# Editing a minibinder against a cytidyltransferase-like protein

The target, a bacterial cytidyltransferase-like domain-containing protein: MTKPWGMVHGRFQPFHNEHFDYVLRGLSRCHNLVVGITNPEPSEYIAQPESQHRHQPDANLYSFFQRVQMVRQSLLDIGVHLDRVSFVPFHIFTPEKWEFYLPDAKATTQFVRVFSPWEEKKVQLFRNYGFQIEILDRGATKNVEGTGVRNLMLSGGDWRSKVPTGTAIVIDRIEQGLL

The starting binder, 77 residues long: MFNPKIFFDDDEEYEAFLQFARDHGVDPALFTEPSEESFQIFEKTHQAFLAEESGGPFVSADDDDLEDPFDFIKRLR

This is the structural model for those sequences.
């Protein structure tokens, strides 16, 4: 049975190919998908000394708005009707805020992937709050990680092959001062 | 107020986490404010704690771009 509401979440710094697969798998299992963007107000507390020295971006490169544009453009590029998709800030550490941004928990399925005890704690938190849960994967490996993408960007390597075309378009626009 | 206890199975696990934080030079007072800084510090410390308990390398499936949590908490010292 296709769910009325599904939800996926991630930091998306930047939105890359493994994120896109995850979003599309969630979208295929529900009528309406909520895309929750975690760390919506990125912290500037953690400056890496080596990055400062080389003018390299840290792990919090892109604003909430910019990350929404990456996901949105990637979905548009493959013909997804965006009427099916909502983008929300997702404050995973303050569940009392969720009622302001999310559909009713009992009508919402959280699509999760579980590779570590950390995700098991998140699953328990979601169940305790009242969400339905669907585990899409249990595994120990990922093909693309955001840290790897950011390192390729810093080194001038092939980061474009690791992201959807929509992400690359948005990054180019940001670098041109257009976004 | 941010309540980190909601992420633990019981008080015994929470106290073990607090002791882990102190042992690694992370002041638990840093977990009390509902701020992005406190959340990031808590998240990384908690990830390190869970990785040490499991005895394996840290791996995350939720697609957050994660710095190695042990490297992160070293910078707090």
């Amino acid at each position: 049975m296709t769910k009325p509401w599904g939800m996926v979440h991630g930091r998306f710094q930047p939105f890359h190919n493994e994120h896109f697969d995850y979003v599309l798998r969630g979208l295929s299992r529900c009528h309406n998908l909520v895309v929750g963007i975690t760390n919506p107000e990125p912290s500037e507390y953690i400056a890496q000394p080596e990055s400062q020295h080389r003018h390299q971006p840290d792990a919090n490169l892109y604003s909430f708005f910019q990350r929404v544009q990456m996901v949105r453009q990637s979905l548009l590029d493959i013909g997804v009707h965006l009427d099916r998709v909502s983008f929300v800030p997702f404050h995973i550490f303050t569940p009392e805020k969720w009622e302001f941004y999310l559909p009713d928990a009992k009508a919402t399925t959280q699509f999760v992937r579980v590779f570590s005890p950390w995700e098991e704690k998140k699953v328990q938190l979601f169940r305790n709050y009242g969400f339905q849960i669907e585990i899409l994967d249990r595994g120990a490996t990922k093909n693309v990680e955001g840290t790897g993408v950011r390192n390729l960007m810093l080194s001038g390597g092939d980061w474009r092959s690791k992201v959807p075309t929509g992400t690359a378009i948005v990054i180019d626009r940001i670098e041109q001062g257009l976004l | 107020m941010f309540n980190p206890k909601i992420f633990f199975d019981d008080d015994e696990e929470y106290e073990a986490f607090l002791q882990f934080a102190r042992d690694h030079g992370v002041d638990p007072a840093l977990f009390t404010e509902p701020s992005e800084e406190s959340f990031q510090i808590f998240e990384k410390t908690h990830q390190a704690f869970l990785a040490e308990e499991s005895g394996g390398p840290f791996v995350s499936a939720d697609d957050d771009d994660l710095e190695d949590p042990f490297d992160f908490i070293k910078r707090l010292r």

The binder's N-terminal loop and helix 2 meet a hydrophobic patch formed by target F93, W118 and L125, with K121 alongside. A long, acidic binder loop runs past target F115 and E119 toward R11 and R150, and helix 3 reaches target I46.

All structures and effects here come from computer prediction, not measurement. Each mutant edits the binder and is compared with the current lead, initially the starting design.

## Around target P117 and W118

What does E13A/H46R/L66I do, given that E13 forms a salt bridge with target K121, H46 rests against W118 and K121, and L66 grazes T147?

Prediction: The combination is very harmful, and the binder has no reliable placement. Losing an acid while adding a positive charge near target K121 could be responsible, but the edits cannot be separated.

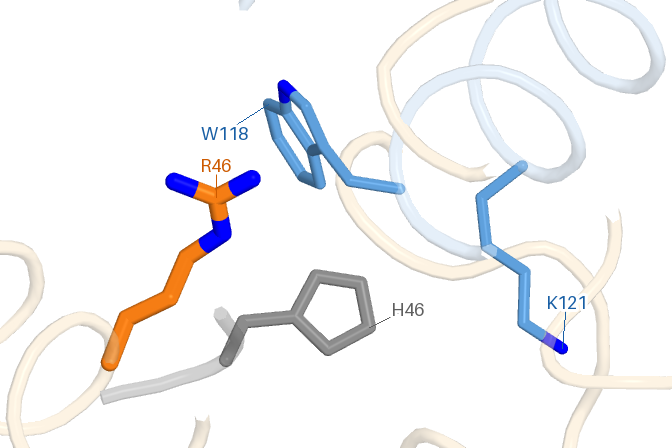
H46R is laid onto the earlier design's pose beside W118 and K121, with the old side chain gray, the new one orange and target residues blue. These views use one predicted model apiece and draw its polar contacts as dashes; the discussion ignores those that don't recur across predictions.

Binder F42 contacts target F93, S54 brushes P117, and A61 lies against R113, F115 and E119, its backbone hydrogen-bonded to E119. How does F42W/S54V/A61W fare?

Prediction: Affinity is expected to fall sharply, and no dependable pose emerges. Tryptophan may overfill the space at 61 or 42, though neither is tested alone.

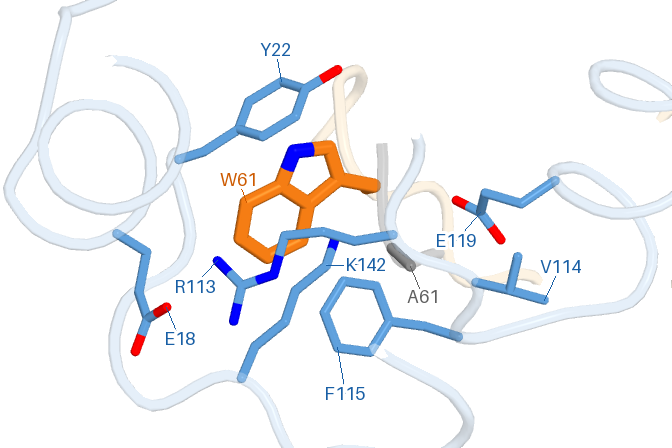
A61W is shown with target residues including R113, F115 and E119.

What about H46S, which replaces the ring lying against target W118 and K121?

Prediction: This edit is helpful, and the mutant becomes the current lead. Serine hydrogen-bonds to target W118, while binder E36 gains a hydrogen bond to target H91 and the D64 backbone gains one to R150. A small polar group may fit beside the tryptophan better than a ring.

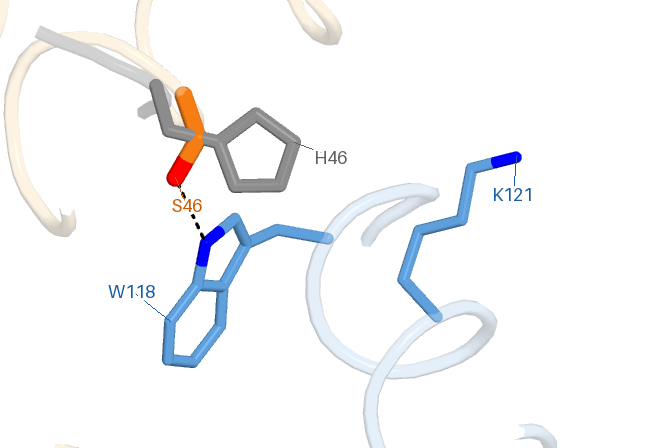
H46S is shown beside target W118 and K121.

Does S54I matter, at a position that only skims target P117?

Prediction: It is harmless but brings no gain, so it is not kept. Isoleucine makes fuller contact with the proline, yet this peripheral packing seems to count for little.

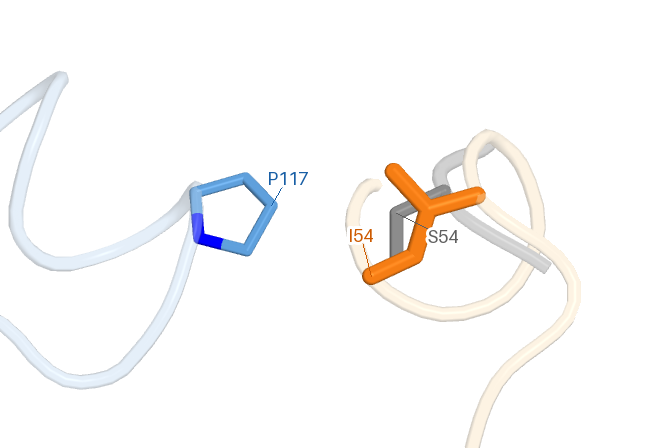
S54I is shown next to target P117.

## The aromatic patch and helix 2

Binder F7 nestles among target F93, W118, K121, K122 and L125. What follows from adding a hydroxyl with F7Y?

Prediction: The edit is expected to reduce affinity. Tyrosine hydrogen-bonds to the backbone of target I92 and keeps F93 and L125, but loses W118, K121 and K122. Satisfying the hydroxyl may draw the ring away from those partners.

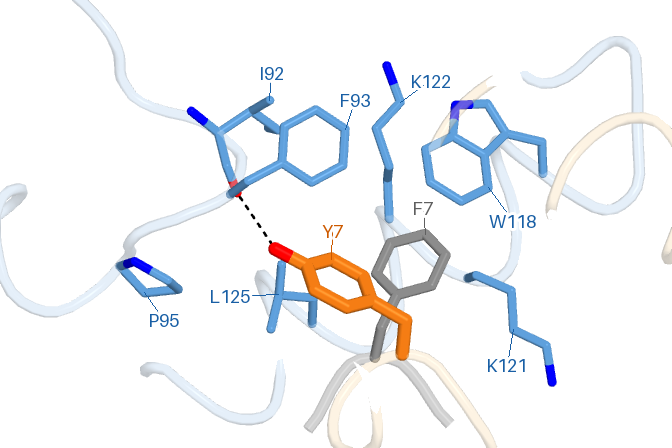
F7Y is shown with target residues including I92, F93, W118 and L125.

How does Q47I perform, where glutamine leans on target W118?

Prediction: It is harmful. Isoleucine still touches the tryptophan, so local contacts do not explain the result. Farther off, binder D64 loses its hold on target R11 and F12, which may contribute.

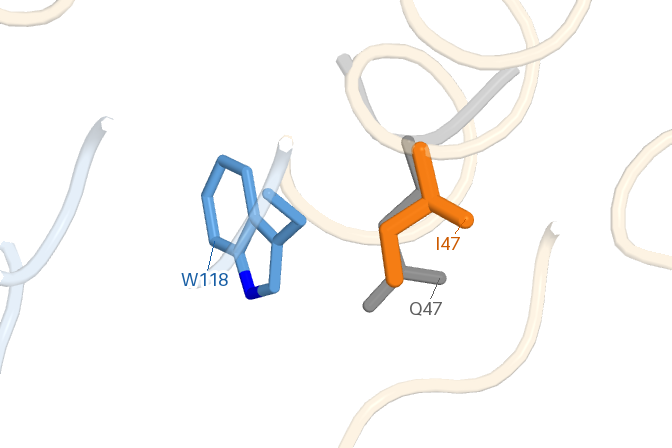
Q47I is shown beside target W118.

And F7A, which removes the ring sitting between target F93, W118, K121, K122 and L125?

Prediction: A large loss of affinity is expected. Alanine touches F93 and makes a backbone hydrogen bond to K121, but binder F39 and E43 both lose contact with target F93. The ring probably fills a hollow and steadies the surrounding packing.

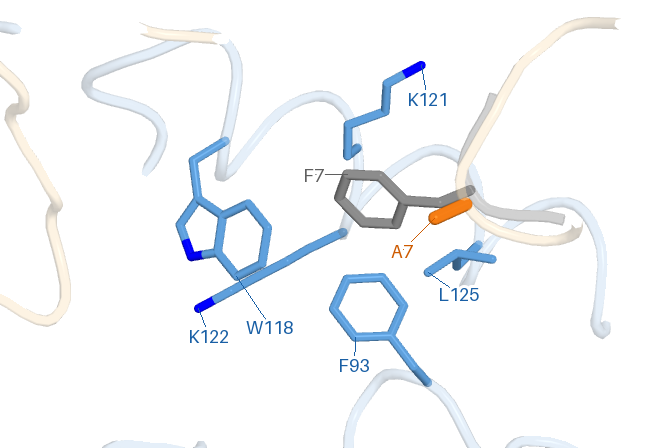
F7A is shown among target F93, W118, K121, K122 and L125.

Binder I41 rests on target Y45. What is the effect of I41M?

Prediction: The effect is neutral, and the current lead stays. Methionine has no lasting target contact, suggesting that this touch on Y45 is dispensable.

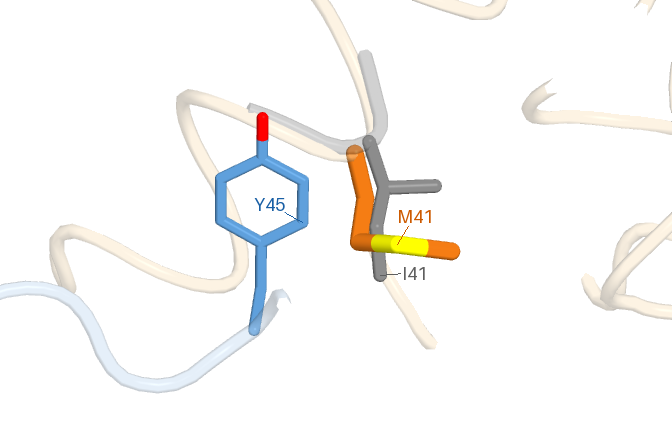
I41M is shown near target Y45.

## The acidic loop and helix 2

Binder D64 lies against target R11 and hydrogen-bonds to H19, to the backbone of R11 and F12 and, through its own backbone, to R150. What does D64F do?

Prediction: The edit is severely harmful, leaving the binder's position uncertain. A phenyl ring cannot replace the carboxylate's hydrogen bonds and is probably too bulky for this polar site.

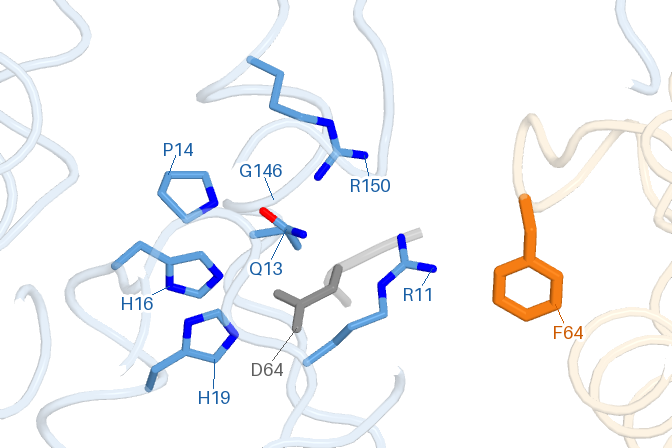
D64F is laid onto the earlier design's pose near target R11, H16, H19 and R150.

What comes of F39I/S46F/L66I, when F39 contacts target F93 and T94, S46 hydrogen-bonds to W118, and L66 touches T147?

Prediction: Together they are expected to reduce affinity. I39 keeps only target F93, F46 presses against W118 and K121, and I66 shifts to R11 and A59. Giving up the serine's hydrogen bond and the ring at 39 may both cost something, but no edit is isolated.

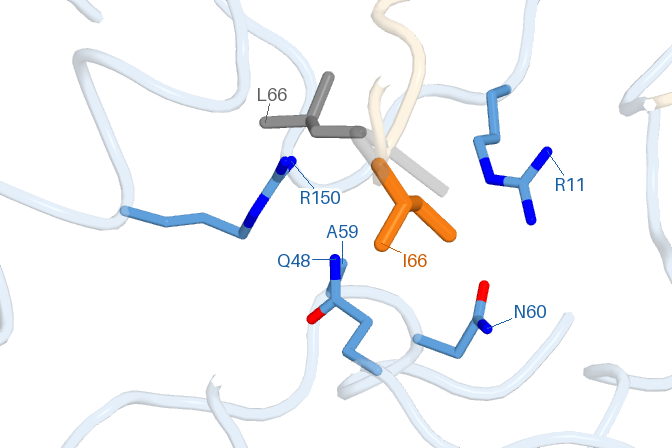
L66I is shown near target R11, A59 and R150, with the old binder laid onto the new pose.

## The edge at target Y45 and P49

Binder Q40 makes only glancing contact with target S43 and Y45. How does Q40Y compare?

Prediction: It is expected to enhance affinity and joins H46S in the current lead. Tyrosine settles against target I46, probably covering hydrophobic surface that glutamine leaves exposed. The gain comes even though binder D64 loses some contact with target R11 and R150.

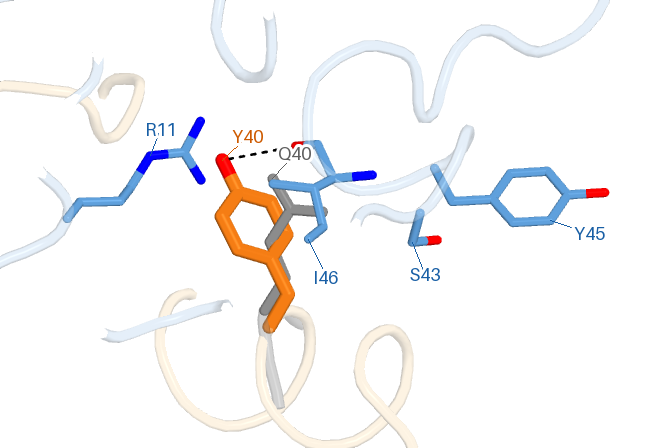
Q40Y is shown with target R11, S43, Y45 and I46.

In helix 3, R75 lies against target P49. What happens with R75N?

Prediction: Little changes, and the edit is not carried forward. The shorter asparagine makes no steady contact, so the packing on P49 appears to add little.

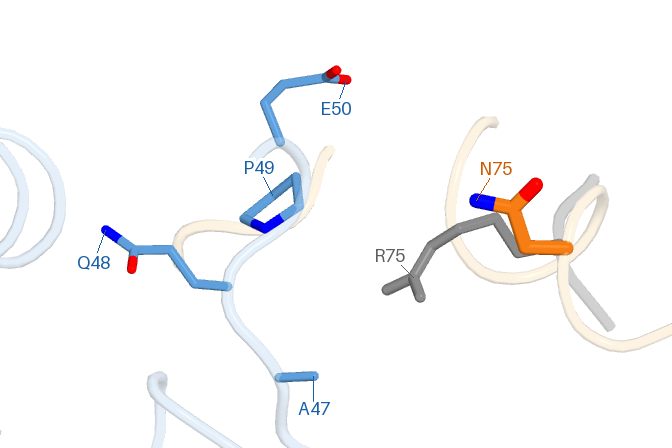
R75N is shown beside target A47, Q48, P49 and E50.

## The binder's N-terminus and the surface near target H91

The backbone of binder M1 hydrogen-bonds to target E96, Y14 has no steady target partner, and S54 grazes P117. What does M1S/Y14F/S54A bring?

Prediction: The set is helpful, and all three edits enter the current lead. Contacts at the edited positions are essentially unchanged and do not explain the gain. Elsewhere, binder D63 picks up hydrogen bonds to target H16 and H19, while D64 loses one to H16. No single edit can be credited.

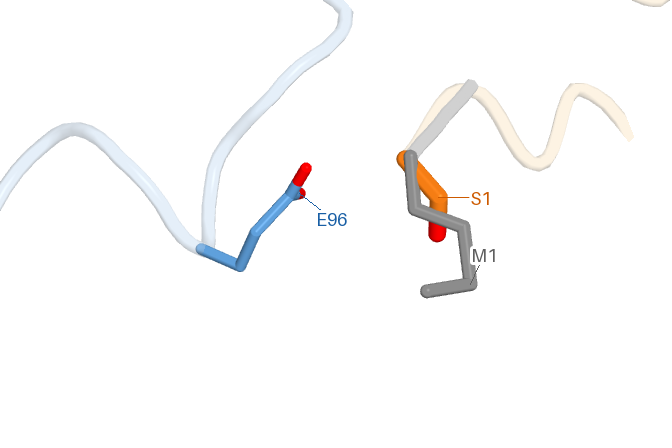
M1S is shown next to target E96.

Binder F39 lies across target H91, F93 and T94. What is the result of F39K?

Prediction: Reduced affinity is expected. Lysine gives up that packing and sits near the positive charge of target K97, and binder E36 loses its hydrogen bond to H91. Lost ring contact and charge repulsion are both plausible causes.

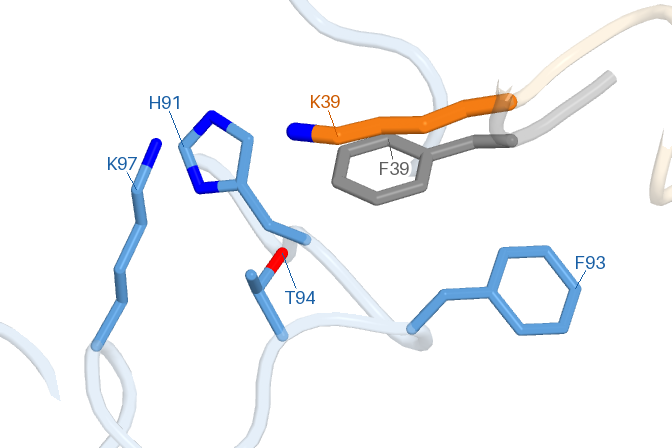
F39K is shown with target H91, F93, T94 and K97.

Binder E36 hydrogen-bonds to target N39, H91 and the backbone of E41, while sitting close to E41's negative charge. What does E36Q change?

Prediction: The edit is harmless, with no advantage over the current lead. Glutamine touches target N39, E41 and S43 without those hydrogen bonds. Relief from repulsion may offset their loss.

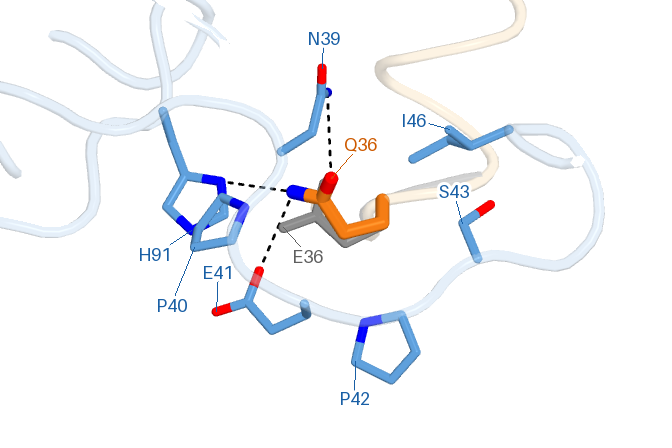
E36Q is shown with target residues including N39, E41, S43 and H91.

How does F7W/F39L/S46A fare, where F7 contacts target F93, W118 and K121, F39 covers H91, F93 and T94, and S46 hydrogen-bonds to W118?

Prediction: This mutant is harmful. W7 also reaches target K122 and L125, but L39 retains only F93 and A46 scarcely meets W118. The losses at 39 and 46 may outweigh any added contact, though tryptophan could itself fit poorly.

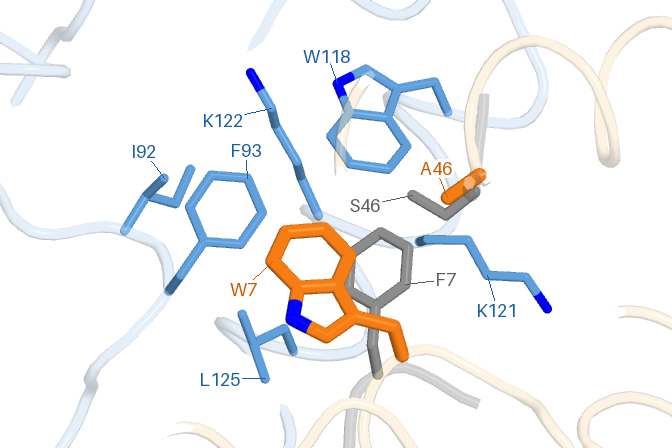
F7W and S46A are shown with target residues including F93, W118, K121 and L125.

## What the target wants

The best design carries M1S/Y14F/Q40Y/H46S/S54A. It has a confidently modelled interface and is predicted to bind far better than the start.

Its sequence: SFNPKIFFDDDEEFEAFLQFARDHGVDPALFTEPSEESFYIFEKTSQAFLAEEAGGPFVSADDDDLEDPFDFIKRLR

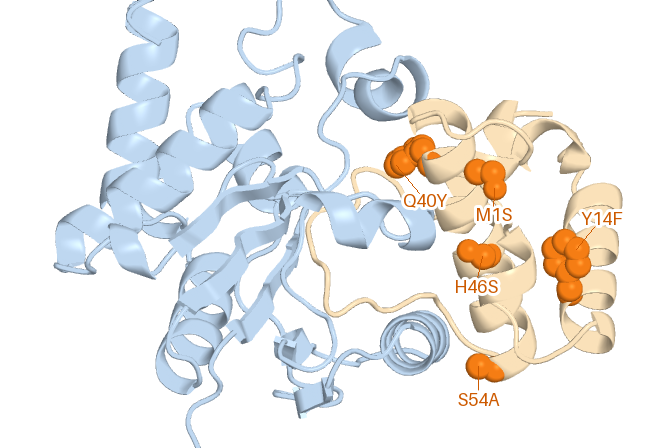
The final complex is shown with the target pale blue, the binder pale orange and side chains that differ from the start as orange spheres.

The predictions favor phenylalanine at binder positions 7 and 39, against the patch around target F93. Nearby, they favor a small hydrogen-bonding serine at 46 and glutamine over isoleucine at 47, both facing target W118. Tyrosine suits position 40, against target Y45 and I46. In the loop, aspartate at 64 appears to anchor the binder to target R11, F12 and H19. Binder positions 36, 41, 54 and 75 tolerate the single edits tried.

The predictions argue against shrinking F7 or giving it a hydroxyl, placing a positive charge at 39 near target K97, and putting a bulky nonpolar ring at 64. Arginine or phenylalanine at 46 and tryptophan at 42 or 61 are also suspect, though these appear only alongside other edits.